# Side-chain replacements in an antibody against an SHSP domain

The target is an SHSP domain-containing protein from a Thermoproteota archaeon: MSIDRIWREIWTFISFRPGGIEPLHEVEVGRDNVRITVDLPGVRKEDVKLEISEIAVRLEAVCSIAGEGICYKKEIELPVEVDPSGAKARLRGGVLEIVIPIKGRKFHSVKVE

The starting antibody Fv: VH: EVQLQQSGAELVKPGASVKLSCTASGFPYPIKYMHWVKQRPEKGLEWIGRIHTVVGYTKYDPKFQDKATITADTSSNTAYLQLSSLTSEDTAVYYCAGAKNFALAYWGQGTTLTVSS VL: DIQMTQSPASLSASVGETVTITCRASGNVYNFLAWYQQKQGKSPQLLVYNANNLADGVPSRFSGSGSGTQYSLKINSLQPEDFGSYYCQHSSSAIRTFGGGTKLEIK

The two are predicted to dock like this:
Amino acid sequence: MSIDRIWREIWTFISFRPGGIEPLHEVEVGRDNVRITVDLPGVRKEDVKLEISEIAVRLEAVCSIAGEGICYKKEIELPVEVDPSGAKARLRGGVLEIVIPIKGRKFHSVKVE
Amino acid sequence: EVQLQQSGAELVKPGASVKLSCTASGFPYPIKYMHWVKQRPEKGLEWIGRIHTVVGYTKYDPKFQDKATITADTSSNTAYLQLSSLTSEDTAVYYCAGAKNFALAYWGQGTTLTVSS
Amino acid sequence: DIQMTQSPASLSASVGETVTITCRASGNVYNFLAWYQQKQGKSPQLLVYNANNLADGVPSRFSGSGSGTQYSLKINSLQPEDFGSYYCQHSSSAIRTFGGGTKLEIK
């Protein structure tokens, strides 16, 4: 039996800041992972800069409209500490999905030499 | 107007406990992270800890882990700082602060705690 | 734990001068760095977040800069209302740490 979600938070507000628009996003805390979705309409994956720490996701993205660049920029504080080395990210249909293991909650196979 | 209103000054004896409060009003959305900060007379700022106001996850500076307990009540938009086993070292002004963009964007007016025999 | 070393601890300057306050972190804070102003008898107020973004309502004579472990707050053309104490703080990890503060006094 798997428990897919323990807690979920949805951020439905667009806001403006120096350096770009803060995109809509959703943070979901599961048993073993944090899952984040970010709405990035008009953004290609090569235009996304994504950095992850134990407590933060830092996102920058560029897209152009009518000959002027529009940047998305957001730092998302995570409610639990995560393991960035296990992070996976995928951009599909204008939505960036990020899945990050929660620190210290997974068993890892260790090769015996 | 966005405001963090803190409870009034406290005068308490050593060994007692105290619970300070911080109520948010005027915010267009709930503050997710509430922090507590200590400032002793003529000293700098010390970070005590923070709480995620919805889910209750807390983190403390190790110096305060056995001294402070941070809680929140979402229905009243109020966060609390409980201090136990009070000593003269706990005499200080205590601030609550609401986070935005990883920074403490909103500050309460401070609560003066005096621990005196 | 990341420690913040702020310098100078005190500074005297005249109205109209330009001053710079620095913070050194014991490890990379990745621009998760804020500056606060505290006037005598008042609560702190946010000046700068994310190392170089001015908070709403902060005059443009304030600016933040730096990266990695070295950060600075610059105040151009000091005004009478700028005297007080200044603190940096990192938020790059779950435990936050303030710098020791800089008291800016009128000469």

The site centres on target residues Glu75 to Glu81, flanked by Trp7, Glu9, Ala56 and Arg58. Numbering is sequential along each chain. All structures and binding effects are computed, not measured. The baseline is the best design so far.

## Variant 1

Problem: Is light-chain Asn31→Tyr with Asn53→Tyr a predicted improvement over the starting design?

Solution: No, it is a large step backward. Asn31 in CDR-L1 only grazes target Arg58, and Asn53 in CDR-L2 grazes target Pro18. The variant has no reliable pose, so contacts cannot explain the loss.

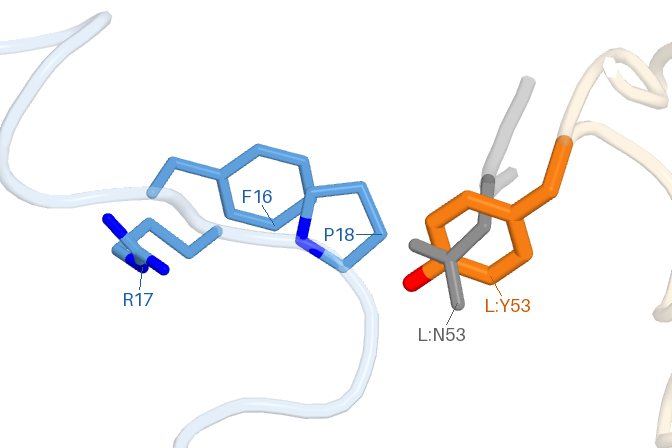
Light-chain Asn53→Tyr, with the old side chain gray, the new one orange, and target Phe16, Arg17 and Pro18 blue. Only one of the repeated predictions is pictured each time, with dashes for its possible hydrogen bonds; the description keeps to bonds found in a majority of the models.

## Variant 2

Problem: Could heavy-chain Tyr33→Arg with Tyr57→Leu boost affinity?

Solution: No, predicted binding falls sharply, and placement becomes uncertain. Tyr33 in CDR-H1 lies against target Glu77 and Pro79 and hydrogen-bonds to the Glu77 backbone. Tyr57 in CDR-H2 covers target Pro79 and Val80. Removing both rings may leave this nonpolar patch poorly covered.

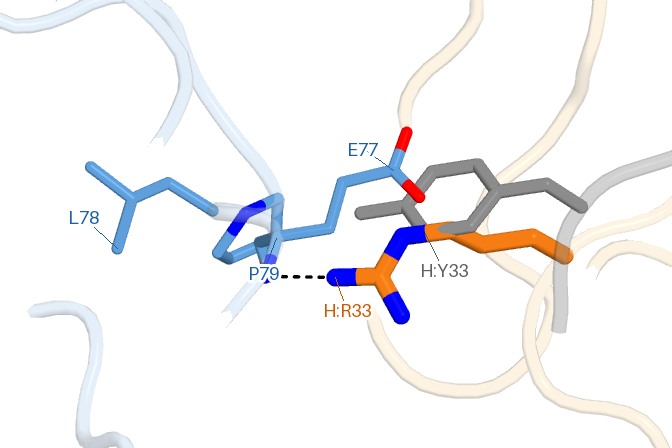
Heavy-chain Tyr33→Arg beside target Glu77, Leu78 and Pro79.

## Variant 3

Problem: Would heavy-chain Arg50→Asn with light-chain Ser91→Thr be a step backward?

Solution: Yes, modelled binding worsens greatly, with no dependable pose. Arg50 in CDR-H2 forms a salt bridge with target Glu77, which neutral asparagine cannot do. Ser91 in CDR-L3 only brushes target Ile55, so the lost charge is the likelier cause.

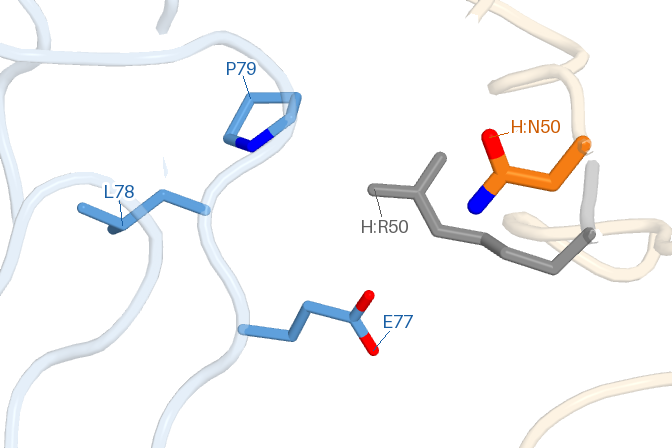
Heavy-chain Arg50→Asn near target Glu77, Leu78 and Pro79.

## Variant 4

Problem: Does heavy-chain Tyr33→Lys with Tyr57→Asn favour or disfavour binding?

Solution: It strongly disfavours predicted binding, and no clear pose emerges. Lysine could in principle pair with target Glu77, but neither new side chain offers a flat ring to target Pro79.

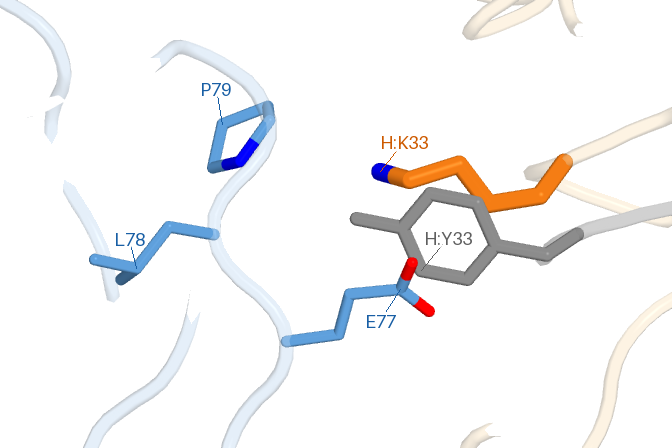
Heavy-chain Tyr33→Lys beside target Glu77, Leu78 and Pro79.

## Variant 5

Problem: With heavy-chain Arg50→Asn and light-chain Ser92→Asp, does the binder hold on any differently?

Solution: Yes, its predicted hold is far weaker and its placement unresolved. Ser92 only skims target Ser53 and Ile55. Both variants lacking Arg50 fare badly, which points to its salt bridge, though adding aspartate against an acidic site may also hurt.

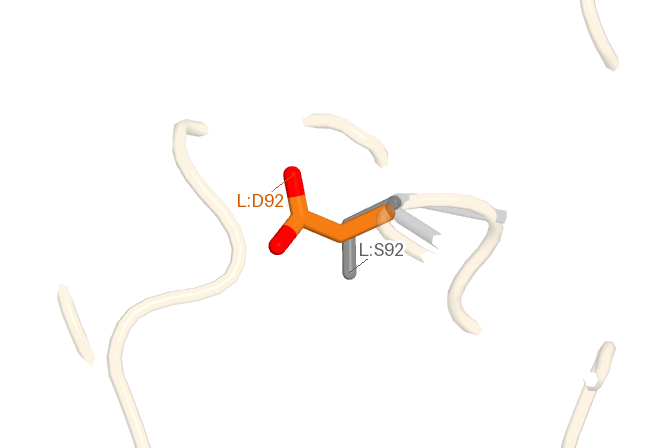
Light-chain Ser92→Asp laid onto the earlier design's pose, with no target residue close enough to draw.

## Variant 6

Problem: Would heavy-chain Lys32→Arg with Tyr57→Glu bind more weakly than the baseline, or more strongly?

Solution: More weakly, by prediction. Arg32 in CDR-H1 keeps lysine's salt bridge to target Glu9 and adds contact with Trp7. Glu57 still meets target Val80 but loses Pro79. That lost packing, and a negative charge near target Glu81, may outweigh the gain.

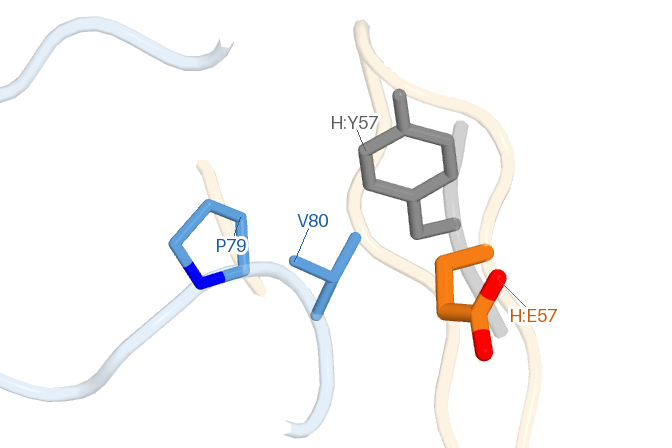
Heavy-chain Tyr57→Glu beside target Pro79 and Val80.

## Variant 7

Problem: Is heavy-chain Lys32→Asn with light-chain Tyr30→Asn an improvement over the baseline?

Solution: Yes, it is a predicted improvement, and both replacements enter the baseline. Asn32 gives up the salt bridge and only grazes target Glu9. Asn30 in CDR-L1 keeps the backbone hydrogen bond to target Arg58, which needs no ring. These contacts do not explain the gain.

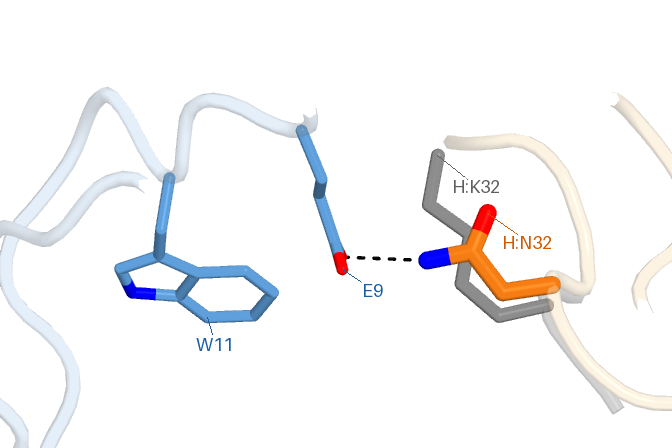
Heavy-chain Lys32→Asn near target Glu9 and Trp11.

## Variant 8

Problem: Could heavy-chain Tyr33→Lys with Lys59→Tyr boost affinity?

Solution: No, binding is expected to drop steeply, and the pose is unreliable. The variant removes both the ring against target Pro79 and the CDR-H2 charge paired with target Glu81. Either loss could matter.

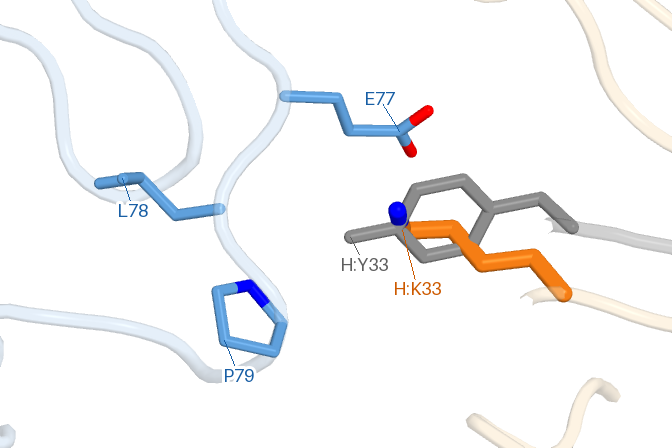
Heavy-chain Tyr33→Lys alongside target Glu77, Leu78 and Pro79.

## Variant 9

Problem: Would heavy-chain His52→Val with light-chain Ala94→Met be a step backward?

Solution: Yes, predicted binding worsens greatly. His52 in CDR-H2 spans target Trp7 and Pro79, whereas valine reaches only Pro79. Met94 in CDR-L3 adds target Ile55 and Val80 to alanine's Glu81 contact. Meanwhile, heavy-chain Tyr57 leaves Pro79 and Lys59 loses its salt bridge, suggesting that methionine crowds its neighbours.

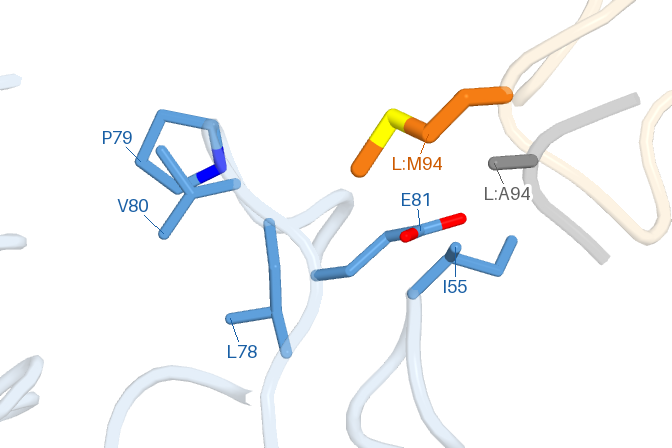
Light-chain Ala94→Met among target Ile55 and Leu78 to Glu81.

## Variant 10

Problem: Does heavy-chain Tyr33→Phe with Val55→Ile favour or disfavour binding?

Solution: It favours modelled binding, and both replacements are kept. Phe33 loses the hydrogen bond but stays against target Glu77 and Pro79, so the ring seems to matter more than the hydroxyl. The larger Ile55 in CDR-H2 extends from target Trp7 to Val29 and Pro79, although heavy-chain Tyr57 leaves Pro79. Heavy-chain Arg50 regains its Glu77 salt bridge, and Lys59 settles against Glu81.

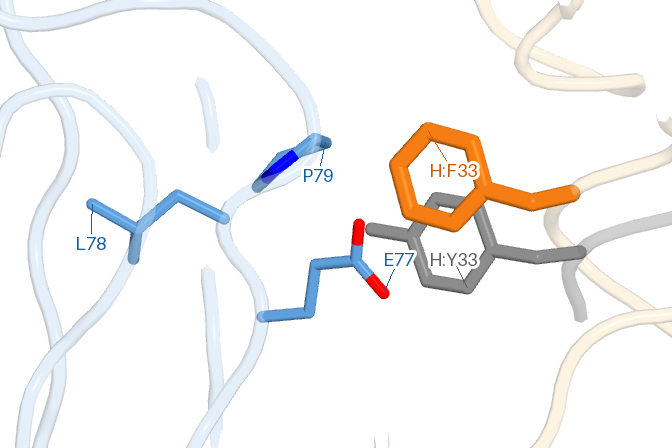
Heavy-chain Tyr33→Phe beside target Glu77, Leu78 and Pro79.

## Variant 11

Problem: With heavy-chain Phe102→Ile and light-chain Ser92→Val, does the binder hold on any differently?

Solution: Yes, its predicted grip is far weaker. Phe102 in CDR-H3 covers target Ala56, Glu75, Ile76 and Glu77; isoleucine misses Ile76. Val92, like serine, makes only glancing contact. Heavy-chain Arg50 loses its salt bridge, and new contacts from light-chain Asn31 and Phe32 apparently cannot compensate.

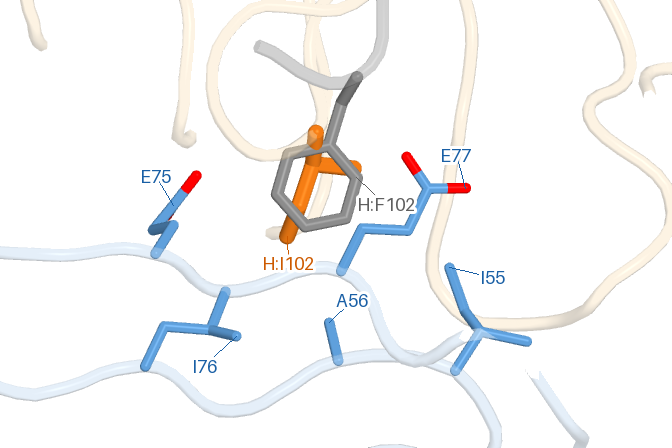
Heavy-chain Phe102→Ile near target Ile55, Ala56 and Glu75 to Glu77.

## Variant 12

Problem: Would light-chain Asn53→Trp with Ser91→Asn bind more weakly than the baseline, or more strongly?

Solution: More weakly, according to the prediction. Asn53 has no lasting contact, while Trp53 rests on target Arg17 and Pro18. Asn91, like serine, just brushes target Ile55. The added packing leaves the decline unexplained.

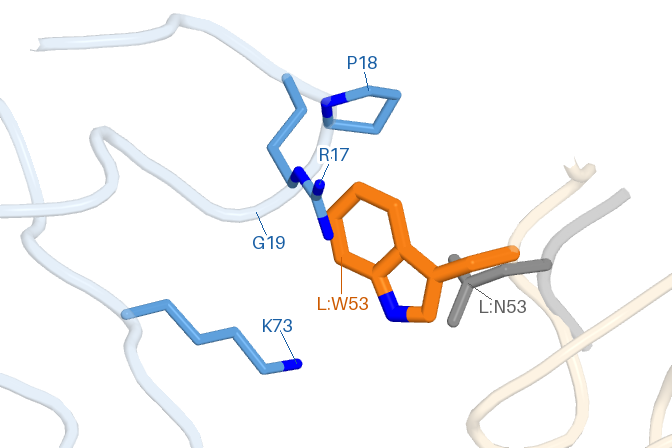
Light-chain Asn53→Trp near target Arg17, Pro18, Gly19 and Lys73.

## Variant 13

Problem: Is heavy-chain Tyr57→Phe with Phe102→Ile an improvement over the baseline?

Solution: No, it is a predicted step backward. Tyr57 now touches target Val80 and Glu81 and hydrogen-bonds to Glu81; phenylalanine, lacking the hydroxyl, keeps only Val80. Ile102 loses target Ala56 and Ile76. Both losses plausibly contribute, despite new contacts elsewhere.

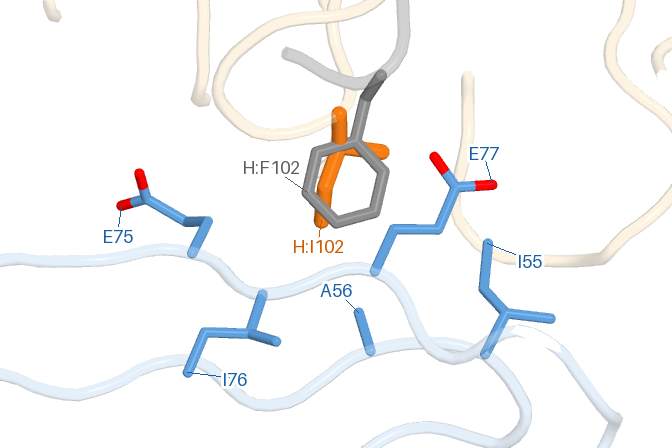
Heavy-chain Phe102→Ile beside target Ile55, Ala56 and Glu75 to Glu77.

## Variant 14

Problem: Could heavy-chain Val54→Gly with light-chain Asn53→Tyr boost affinity?

Solution: Yes, predicted binding rises, and both replacements join the baseline. Gly54 in CDR-H2 gives up most of valine's contact with target Trp7. Tyr53 lies on target Arg17 and Pro18 and adds a hydrogen bond to Arg17 that tryptophan lacks, a plausible source of the gain. Variant 1 also carries Tyr53, so its loss may reflect light-chain Tyr31 or the earlier background.

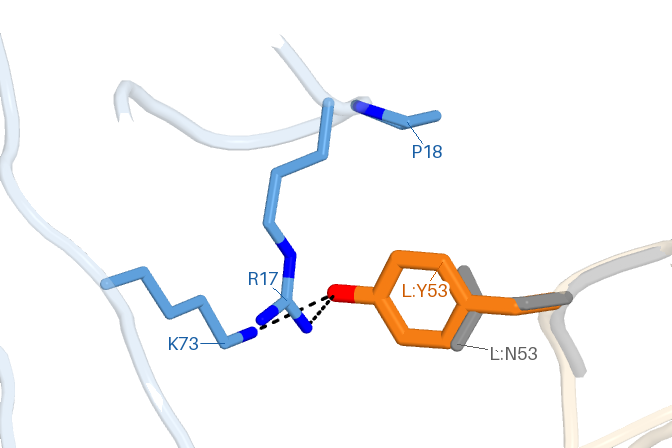
Light-chain Asn53→Tyr near target Arg17, Pro18 and Lys73.

## Variant 15

Problem: Would heavy-chain Asn101→Ile with light-chain Arg96→Lys be a step backward?

Solution: Yes, computed binding worsens. Ile101 in CDR-H3 loses asparagine's faint contact with target Lys74, while Lys96 in CDR-L3 keeps the salt bridge to target Glu77. Light-chain Tyr53 parts from target Arg17, so the cost may be indirect.

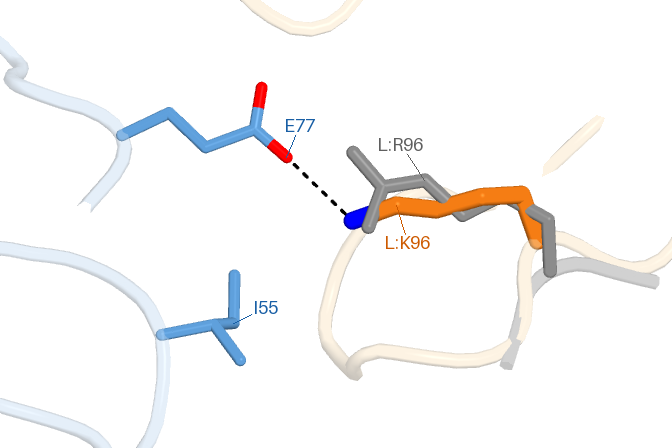
Light-chain Arg96→Lys beside target Ile55 and Glu77.

## Variant 16

Problem: Does heavy-chain Phe33→Met with light-chain Ala94→Met favour or disfavour binding?

Solution: It disfavours predicted binding. Met33 retains contact with target Glu77 and Pro79 but lacks a flat face. Met94 again adds target Ile55 and Val80, and again heavy-chain Lys59 loses contact with Glu81, consistent with crowding. Light-chain Tyr53 also loses its hydrogen bond to target Arg17.

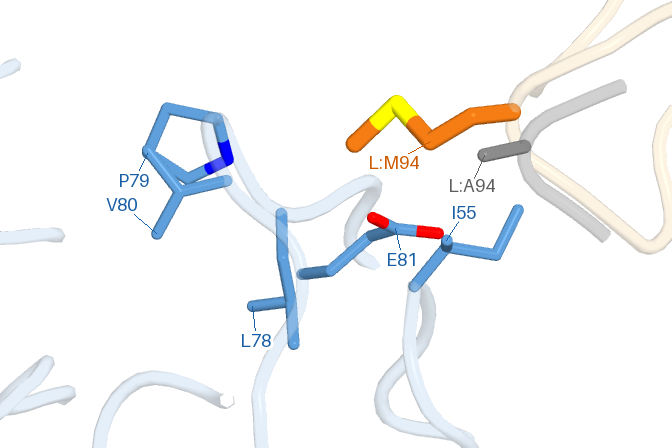
Light-chain Ala94→Met near target Ile55 and Leu78 to Glu81.

## The resulting design

Variant 14 is the best overall, with a confidently modelled interface and far better predicted binding than the start. It carries heavy-chain Lys32→Asn, Tyr33→Phe, Val54→Gly and Val55→Ile, plus light-chain Tyr30→Asn and Asn53→Tyr.

Its sequence: VH: EVQLQQSGAELVKPGASVKLSCTASGFPYPINFMHWVKQRPEKGLEWIGRIHTGIGYTKYDPKFQDKATITADTSSNTAYLQLSSLTSEDTAVYYCAGAKNFALAYWGQGTTLTVSS VL: DIQMTQSPASLSASVGETVTITCRASGNVNNFLAWYQQKQGKSPQLLVYNANYLADGVPSRFSGSGSGTQYSLKINSLQPEDFGSYYCQHSSSAIRTFGGGTKLEIK

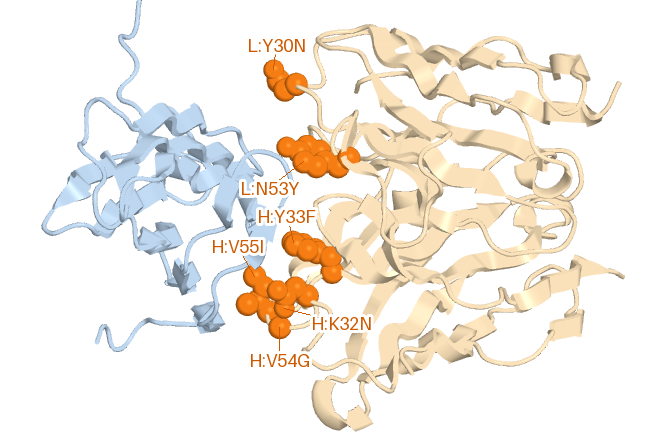
The final complex, with the target pale blue, the binder pale orange and the replaced side chains as orange spheres.

## What this target wants

Replacements come in pairs, so individual preferences are inferences. The predictions favour positive charges facing the acidic stretch: heavy-chain Arg50 and light-chain Arg96 at target Glu77, and heavy-chain Lys59 at target Glu81. At target Glu9, a hydrogen bond from neutral heavy-chain Asn32 appears sufficient.

They also favour broad packing surfaces. Heavy-chain Phe33, His52 and Ile55 cover target Pro79, with the latter two reaching Trp7. Heavy-chain Phe102 and light-chain Phe32 cover the patch around target Ala56 and Glu75. Tyrosine suits positions where both packing and a hydrogen bond are available: heavy-chain 57 at target Glu81 and light-chain 53 at target Arg17.

The predictions argue against removing the rings at heavy-chain 33, 52, 57 and 102, neutralising heavy-chain 50 or 59, or placing methionine at light-chain 94, where added contacts coincide with losses nearby.